User: The target is a DUF4031 domain-containing protein, possibly just one domain of it: MTVYVDVLMNHGWKLRGHPTKNCHMFTDGDIEELHEMAEAIGMKRSWFQDKRIKHYDLHARRRQKAVELGAVEVSRREAVKIWQTLK

The starting binder is a nanobody: QVQLVEYGGGSVQAGGYLRLSCVASGSTFRIIAMGWYRQAPGKERELVASIFRGGFTNYADSVKGRFTISRDNAKNTVYLQMNSLKPEDTAVYYCAAILRDEDAELYWGQGTQVTVSS

The predicted pose of the binder on its target:
Amino acid sequence: MTVYVDVLMNHGWKLRGHPTKNCHMFTDGDIEELHEMAEAIGMKRSWFQDKRIKHYDLHARRRQKAVELGAVEVSRREAVKIWQTLK
Amino acid sequence: QVQLVEYGGGSVQAGGYLRLSCVASGSTFRIIAMGWYRQAPGKERELVASIFRGGFTNYADSVKGRFTISRDNAKNTVYLQMNSLKPEDTAVYYCAAILRDEDAELYWGQGTQVTVSS
Repeated sequence: MTVYVDVLMNHGWKLRGHPTKNCHMFTDGDIEELHEMAEAIGMKRSWFQDKRIKHYDLHARRRQKAVELGAVEVSRREAVKIWQTLK
Repeated sequence: QVQLVEYGGGSVQAGGYLRLSCVASGSTFRIIAMGWYRQAPGKERELVASIFRGGFTNYADSVKGRFTISRDNAKNTVYLQMNSLKPEDTAVYYCAAILRDEDAELYWGQGTQVTVSS
């Protein structure tokens, strides 16, 4: 099972007292591995982003939970390399 | 709402093996993942291995190829087969479970000591 989490990023959100940082959680393996990790960290299946890069968006707390359960942390460069292998 | 009890800890010489088991009781139908964690003196608790309801497994790099996590659903039991043990594997080993809920909190067993002497 290989589920990855990339770097927490501030996507277009400015300083307003509640900065929103999230990362992508994705897999290069069986998509059901991604869904099982998502459920284990308290995500709902409906939050799944069925895009070119199939993923969930995680806040910091959930990112830490995923790592505690075996998700592999990757840099932005490493994530891009993995994404290039996906259709 | 679940209880986890570890068995199988003990002392062994380097190169030896042990098999840990974790028996779950209570609301076991809610369990969506289980795992083994360990904590050596002066160190943080770390993941050793995990197994998800769908059968997917993860291993820490330090134990990959030596340890195997498995489960027996009929007995509500998860196992850790530990082969080629090293002194560095000495720690308290904890069974943990994730139950279906929004908070994803880990539920812990009491821990079992594993000691590997050279």

Where does it sit?

Expert: Mainly on two helical stretches of the target. One carries the acidic E32, E33, E36 and E39 beside the nonpolar M37, A40 and I41; the other carries R62, K65, E68 and L69, with G70 just beyond. All three nanobody CDR loops and some framework residues take part. Numbering is sequential along each chain, not by an antibody scheme. Every structure and binding outcome here is computed, not measured.

User: Does E102P leave the starting design's predicted binding unchanged?

Expert: No, predicted binding goes down. The binder's E102, in CDR3, has no consistent partner, and proline only grazes the target's G42. Proline restricts the backbone and removes a charge, but the contacts don't explain the drop. The starting design remains the current lead.

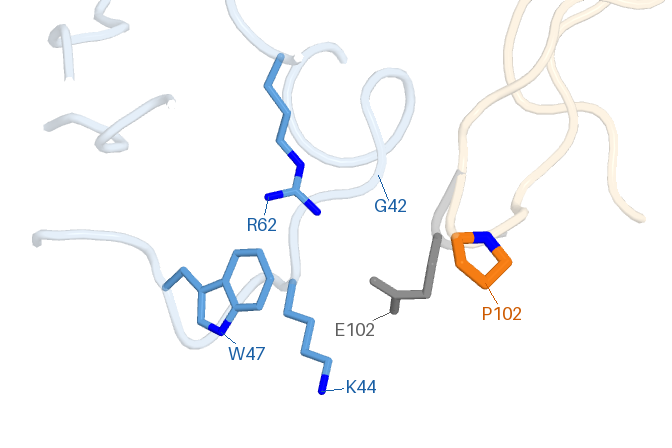
E102P near the target's G42, K44, W47 and R62, with the old side chain gray, the new one orange and target residues blue. In every panel, a dashed line is a polar contact in that particular model; the text counts only contacts that most of the models share.

User: In the model, does F52L tighten or loosen the complex?

Expert: It loosens the modelled complex a great deal. The binder's F52, in CDR2, rests against the target's M1, E36, M37 and A40; with leucine, no reliable pose emerges. This design may depend on the ring's broad nonpolar face, so F52 stays.

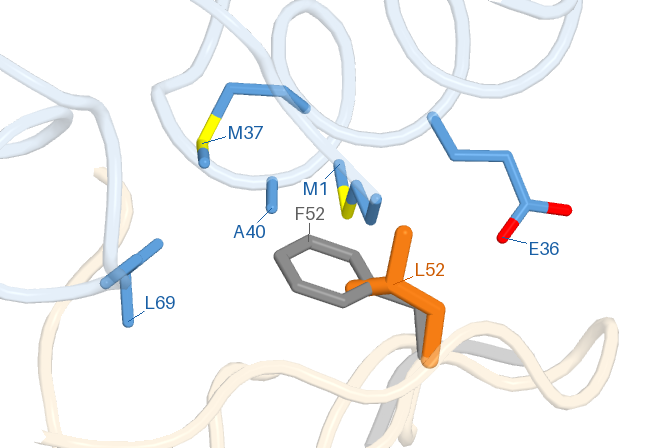
F52L overlaid on the earlier design's pose, with the target's M1, E36, M37, A40 and L69.

User: Before I put L106F on the order sheet, is it predicted to hurt binding?

Expert: No, it actually helps in the prediction. The binder's L106, in CDR3, only brushes the target's E68 and L69, whereas phenylalanine settles against L69. The larger side chain probably buries that leucine better. This variant becomes the current lead.

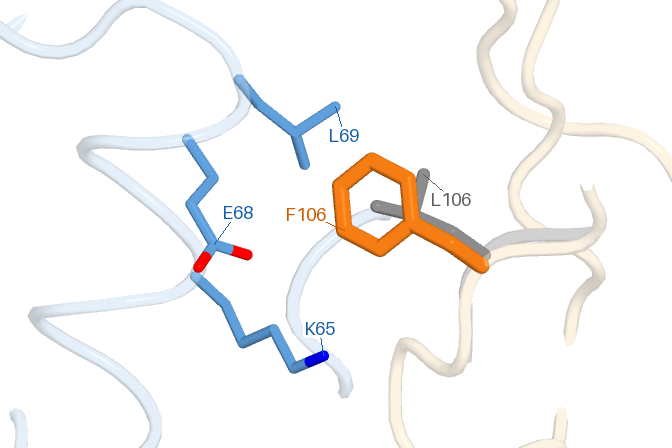
L106F beside the target's K65, E68 and L69.

User: Pick the word for the N58K variant's predicted binding: stronger or weaker?

Expert: Neither; it is predicted to be about equal. The binder's N58, in CDR2, hydrogen-bonds to the target's L69 backbone and touches G70. Lysine keeps the G70 contact but trades the hydrogen bond for packing and a salt bridge with the target's E33. Gain and loss may cancel, and the swap is not kept.

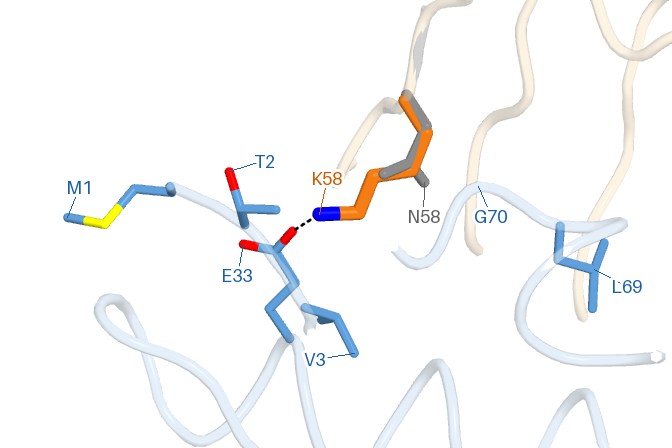
N58K with the target's M1, E33, L69 and G70.

User: Does F56D impair binding in the model?

Expert: Yes, predicted binding is severely impaired. The binder's F56, in CDR2, lies across the target's M1, E32, E33 and E36, and with aspartate the model cannot place the binder with confidence. The swap removes a ring and puts negative charge among glutamates, both plausible causes. F56 stays.

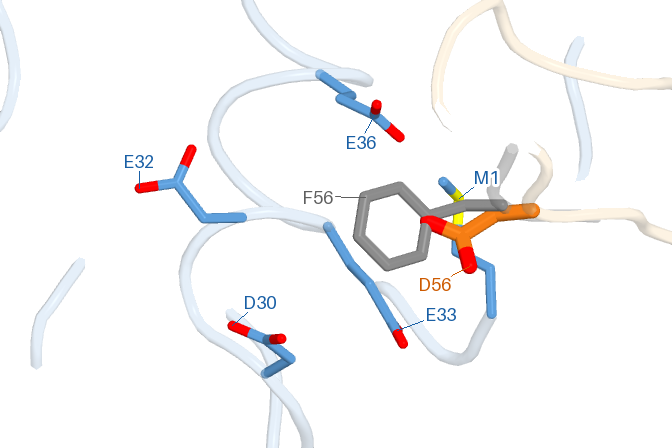
F56D among the target's D30, E32, E33 and E36.

User: Do I98V and D101S together leave predicted binding unchanged?

Expert: No, predicted binding goes up. Both are in the binder's CDR3. I98 contacts the target's A40, while the shorter valine meets L69. D101 has no regular partner, and serine skims the target's G42. The binder's D103 also gains a backbone hydrogen bond to the target's R61. The loop may seat better, but neither swap can be credited alone. Both join the current lead.

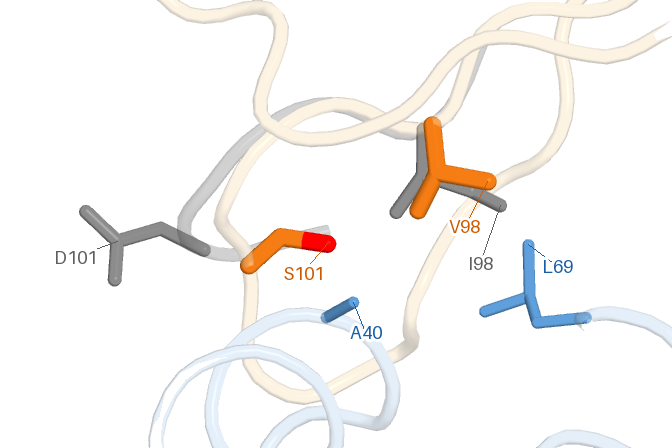
The I98V and D101S variant, with the target's A40 and L69.

User: Does F56E with S101H tighten or loosen the modelled complex?

Expert: It loosens the modelled complex sharply. The binder's F56 lies against the target's E32, E33 and E36, and its S101 grazes G42; after the swaps there is no dependable pose. Charge repulsion at 56 would fit the F56D result, though the histidine may contribute. Neither is kept.

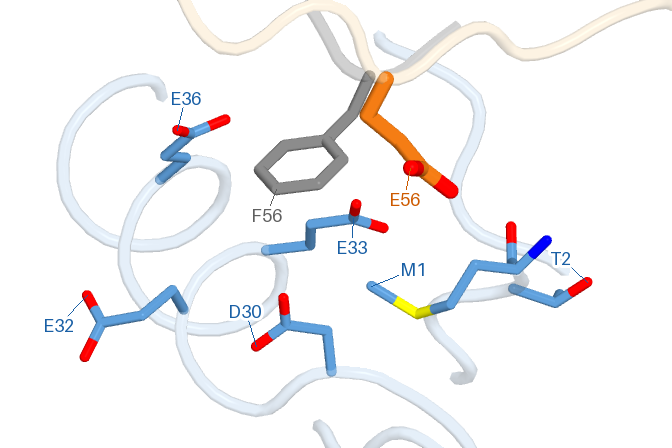
F56E near the target's D30, E32, E33 and E36.

User: Before I order F52L on the current lead, does the model say it hurts?

Expert: No, it's essentially neutral in this prediction. Leucine keeps the target's E36 and M37 but loses A40. The hydrogen bonds from the binder's N58 to the target's L69 and from its D103 to R61 also disappear. The contrast with the earlier F52L suggests the improved CDR3 makes the ring less critical, though these contacts don't show how. F52 stays.

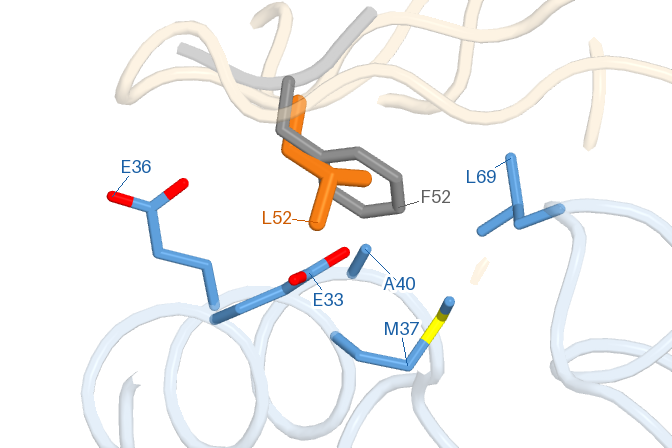
F52L beside the target's E36, M37, A40 and L69.

User: Is the A33K variant's predicted binding stronger or weaker?

Expert: Much weaker, by the prediction. The binder's A33, in CDR1, lightly touches the target's L69, and lysine leaves the model without a convincing pose. A long, charged side chain probably cannot fit beside that nonpolar residue. The current lead keeps alanine.

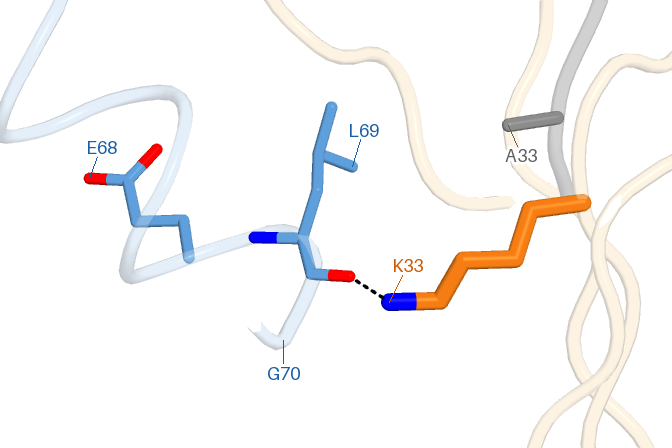
A33K near the target's E68, L69 and G70.

User: Does F52I impair modelled binding?

Expert: Yes, modelled binding is impaired. Isoleucine retains the target's E36 and M37 but loses A40, and the variant falls behind even though the binder's A33 and S50 now lean on the target's L69. Leucine loses A40 too, so that alone cannot explain it; isoleucine's branch near the backbone may fit less well. F52 stays.

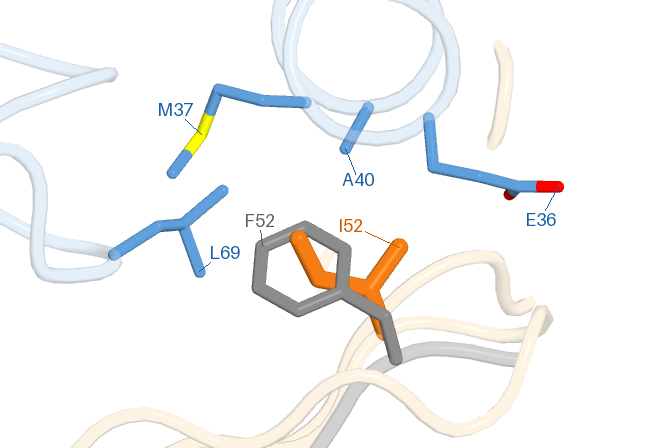
F52I with the target's E36, M37, A40 and L69.

User: Does F56Y leave predicted binding unchanged?

Expert: Yes, it is about unchanged in the model. Tyrosine still covers the target's E32, E33 and E36 and adds M1, which the binder's F52, T57 and N58 also engage. The binder's D103 loses its bond to the target's R61. An uncharged ring seems to suit this spot, with or without a hydroxyl. The current lead is retained.

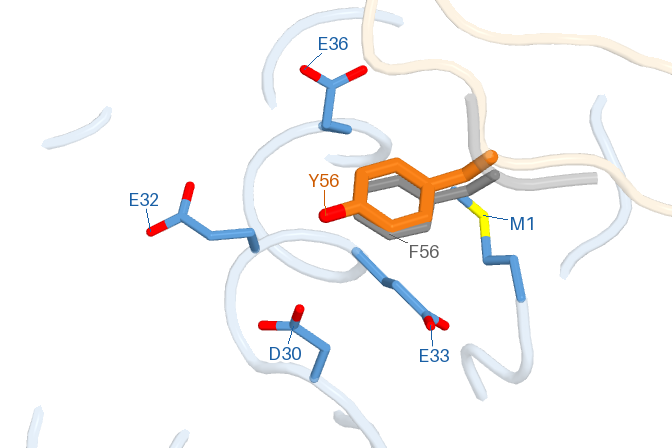
F56Y beside the target's M1, E32, E33 and E36.

User: In the model, does N58Y tighten or loosen the complex?

Expert: It tightens the modelled complex. Tyrosine gives up asparagine's hydrogen bond to the target's L69 backbone, but bonds to E33 and nestles against E33, M37 and G70. The binder's F52 now reaches the target's L69, while the D103 bond to the target's R61 is lost. Lysine also reaches E33 without a benefit, so the ring's added nonpolar contact may be the difference. This becomes the current lead.

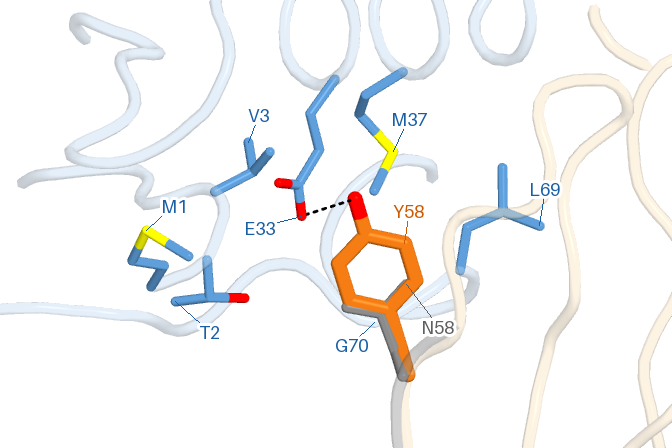
N58Y among the target's E33, M37, L69 and G70.

User: Before E102P goes on the order sheet for this lead, is it predicted to hurt?

Expert: No, here it's predicted to be essentially neutral. Glutamate brushes the target's G42 and R62, and proline adds only a glancing touch of I41. These contacts don't explain why the same swap sets the starting design back. It is not carried forward.

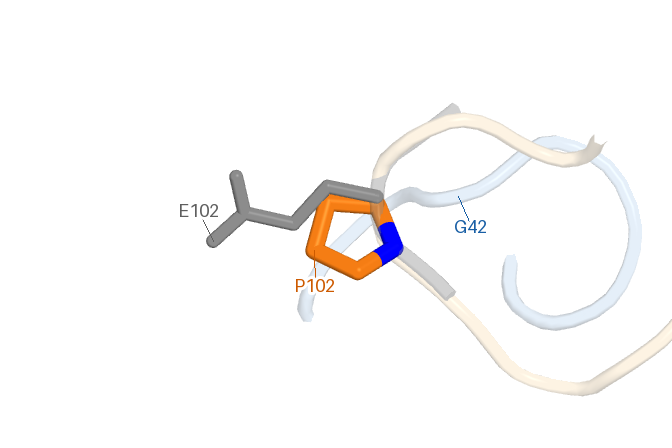
E102P near the target's G42.

User: Pick the word for predicted binding with both E102P and E105I: stronger or weaker?

Expert: Neither; the prediction is about equal. Proline again skims the target's I41, G42 and R62. The binder's E105, also in CDR3, just touches the target's K65, and isoleucine finds no lasting partner. Both positions seem peripheral, and the current lead stands.

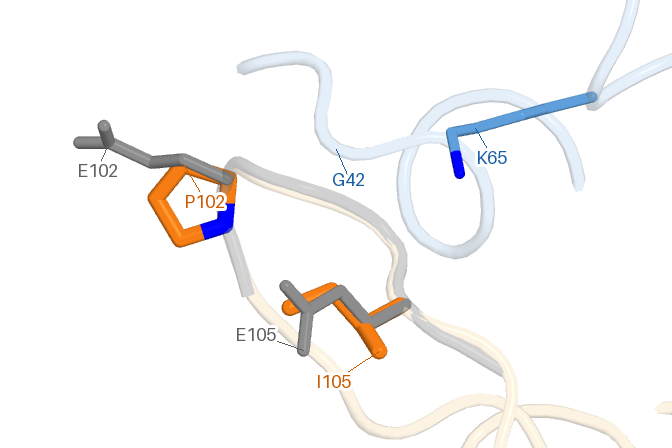
E102P and E105I with the target's G42 and K65.

User: Does I32A impair binding in the prediction?

Expert: No, predicted binding is left intact. The binder's I32, in CDR1, sits against the target's E39 and A40, while alanine keeps only A40. A salt bridge appears between the binder's E102 and the target's K44, which might compensate. With no net gain, I32 stays.

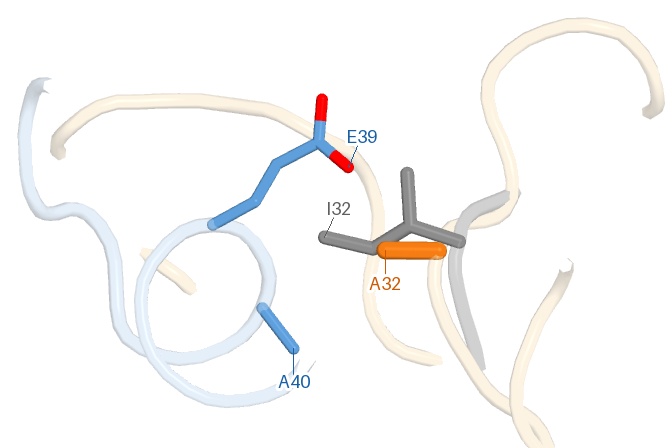
I32A beside the target's E39 and A40.

User: Does pairing I32A with E105I leave modelled binding unchanged?

Expert: Yes, modelled binding is about unchanged. Alanine again keeps the target's A40 without E39, and isoleucine drops the faint K65 contact. The bridge to the target's K44 does not appear this time, which suggests bulk at binder position 32 is simply dispensable. Neither swap is adopted.

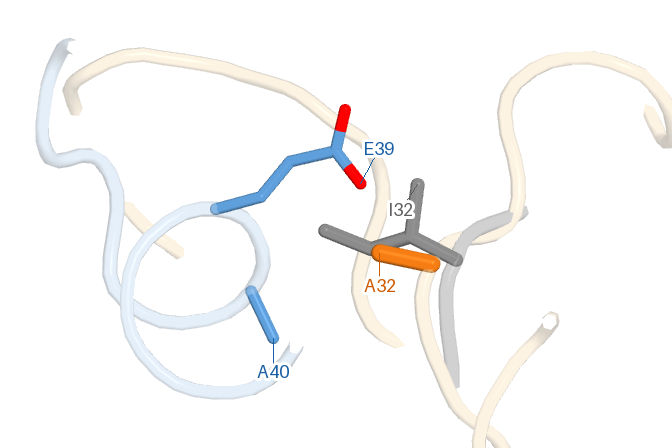
I32A in the double variant, with the target's E39 and A40.

User: Does G54T tighten or loosen the computed complex?

Expert: Neither; the computed complex holds about as well. The binder's G54, in CDR2, makes a backbone hydrogen bond to the target's E36. Threonine keeps it and adds a side-chain bond and packing there. The binder's R53 gains a backbone bond to that glutamate, but its F56 loses touch with it, perhaps offsetting the gains. Glycine stays.

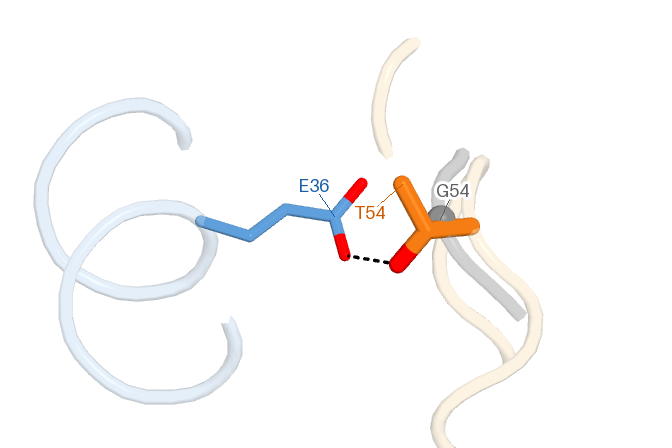
G54T next to the target's E36.

User: Before I order E105K, is it expected to hurt binding?

Expert: No, it's expected to be essentially neutral. Lysine loses glutamate's light contact with the target's K65, and the binder's A104 loses a backbone hydrogen bond to the same residue. With acidic, nonpolar and basic side chains all tolerated, position 105 appears to contribute little. The current lead is unchanged.

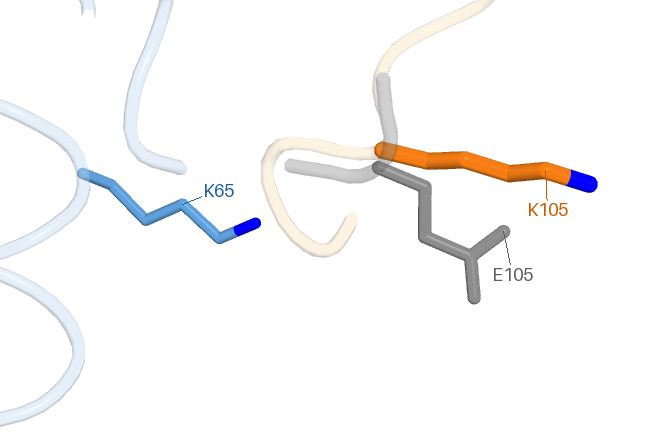
E105K near the target's K65.

User: Which design comes out best overall?

Expert: The one carrying N58Y, I98V, D101S and L106F, which has a confidently modelled interface and is predicted to bind far better than the start: QVQLVEYGGGSVQAGGYLRLSCVASGSTFRIIAMGWYRQAPGKERELVASIFRGGFTYYADSVKGRFTISRDNAKNTVYLQMNSLKPEDTAVYYCAAVLRSEDAEFYWGQGTQVTVSS

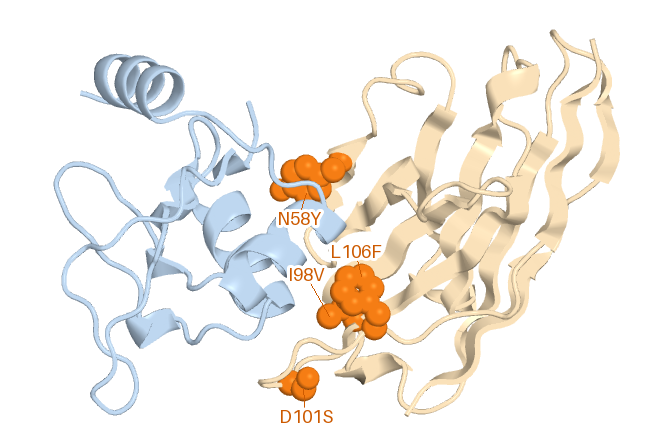
The whole final complex, with the target pale blue, the binder pale orange and the side chains that differ from the start as orange spheres.

User: What does this target want from a binder?

Expert: The predictions favor nonpolar cover for the target's M37, A40 and L69, supplied by the binder's F52, Y58, V98 and F106. Aromatic rings improve on the starting residues at 58 and 106, and tyrosine at 58 also hydrogen-bonds to the target's E33. Phenylalanine is the safest choice at 52, where leucine's success depends on the rest of the design. Binder position 56 favors an uncharged ring, phenylalanine or tyrosine, over the target's glutamates.

Around that core, the binder's R100 forms a salt bridge with the target's E39, and its G54 backbone bonds to E36. Its Y37 and S50 bond to the backbone of the target's E68 and L69. R100, Y37 and S50 are never swapped, so their importance is untested.

The predictions argue against an acidic residue at binder position 56, lysine in place of the small A33, and isoleucine at 52. The swaps at binder positions 32, 54, 102 and 105 bring no predicted gain, and an extra salt bridge or hydrogen bond is no guarantee of one.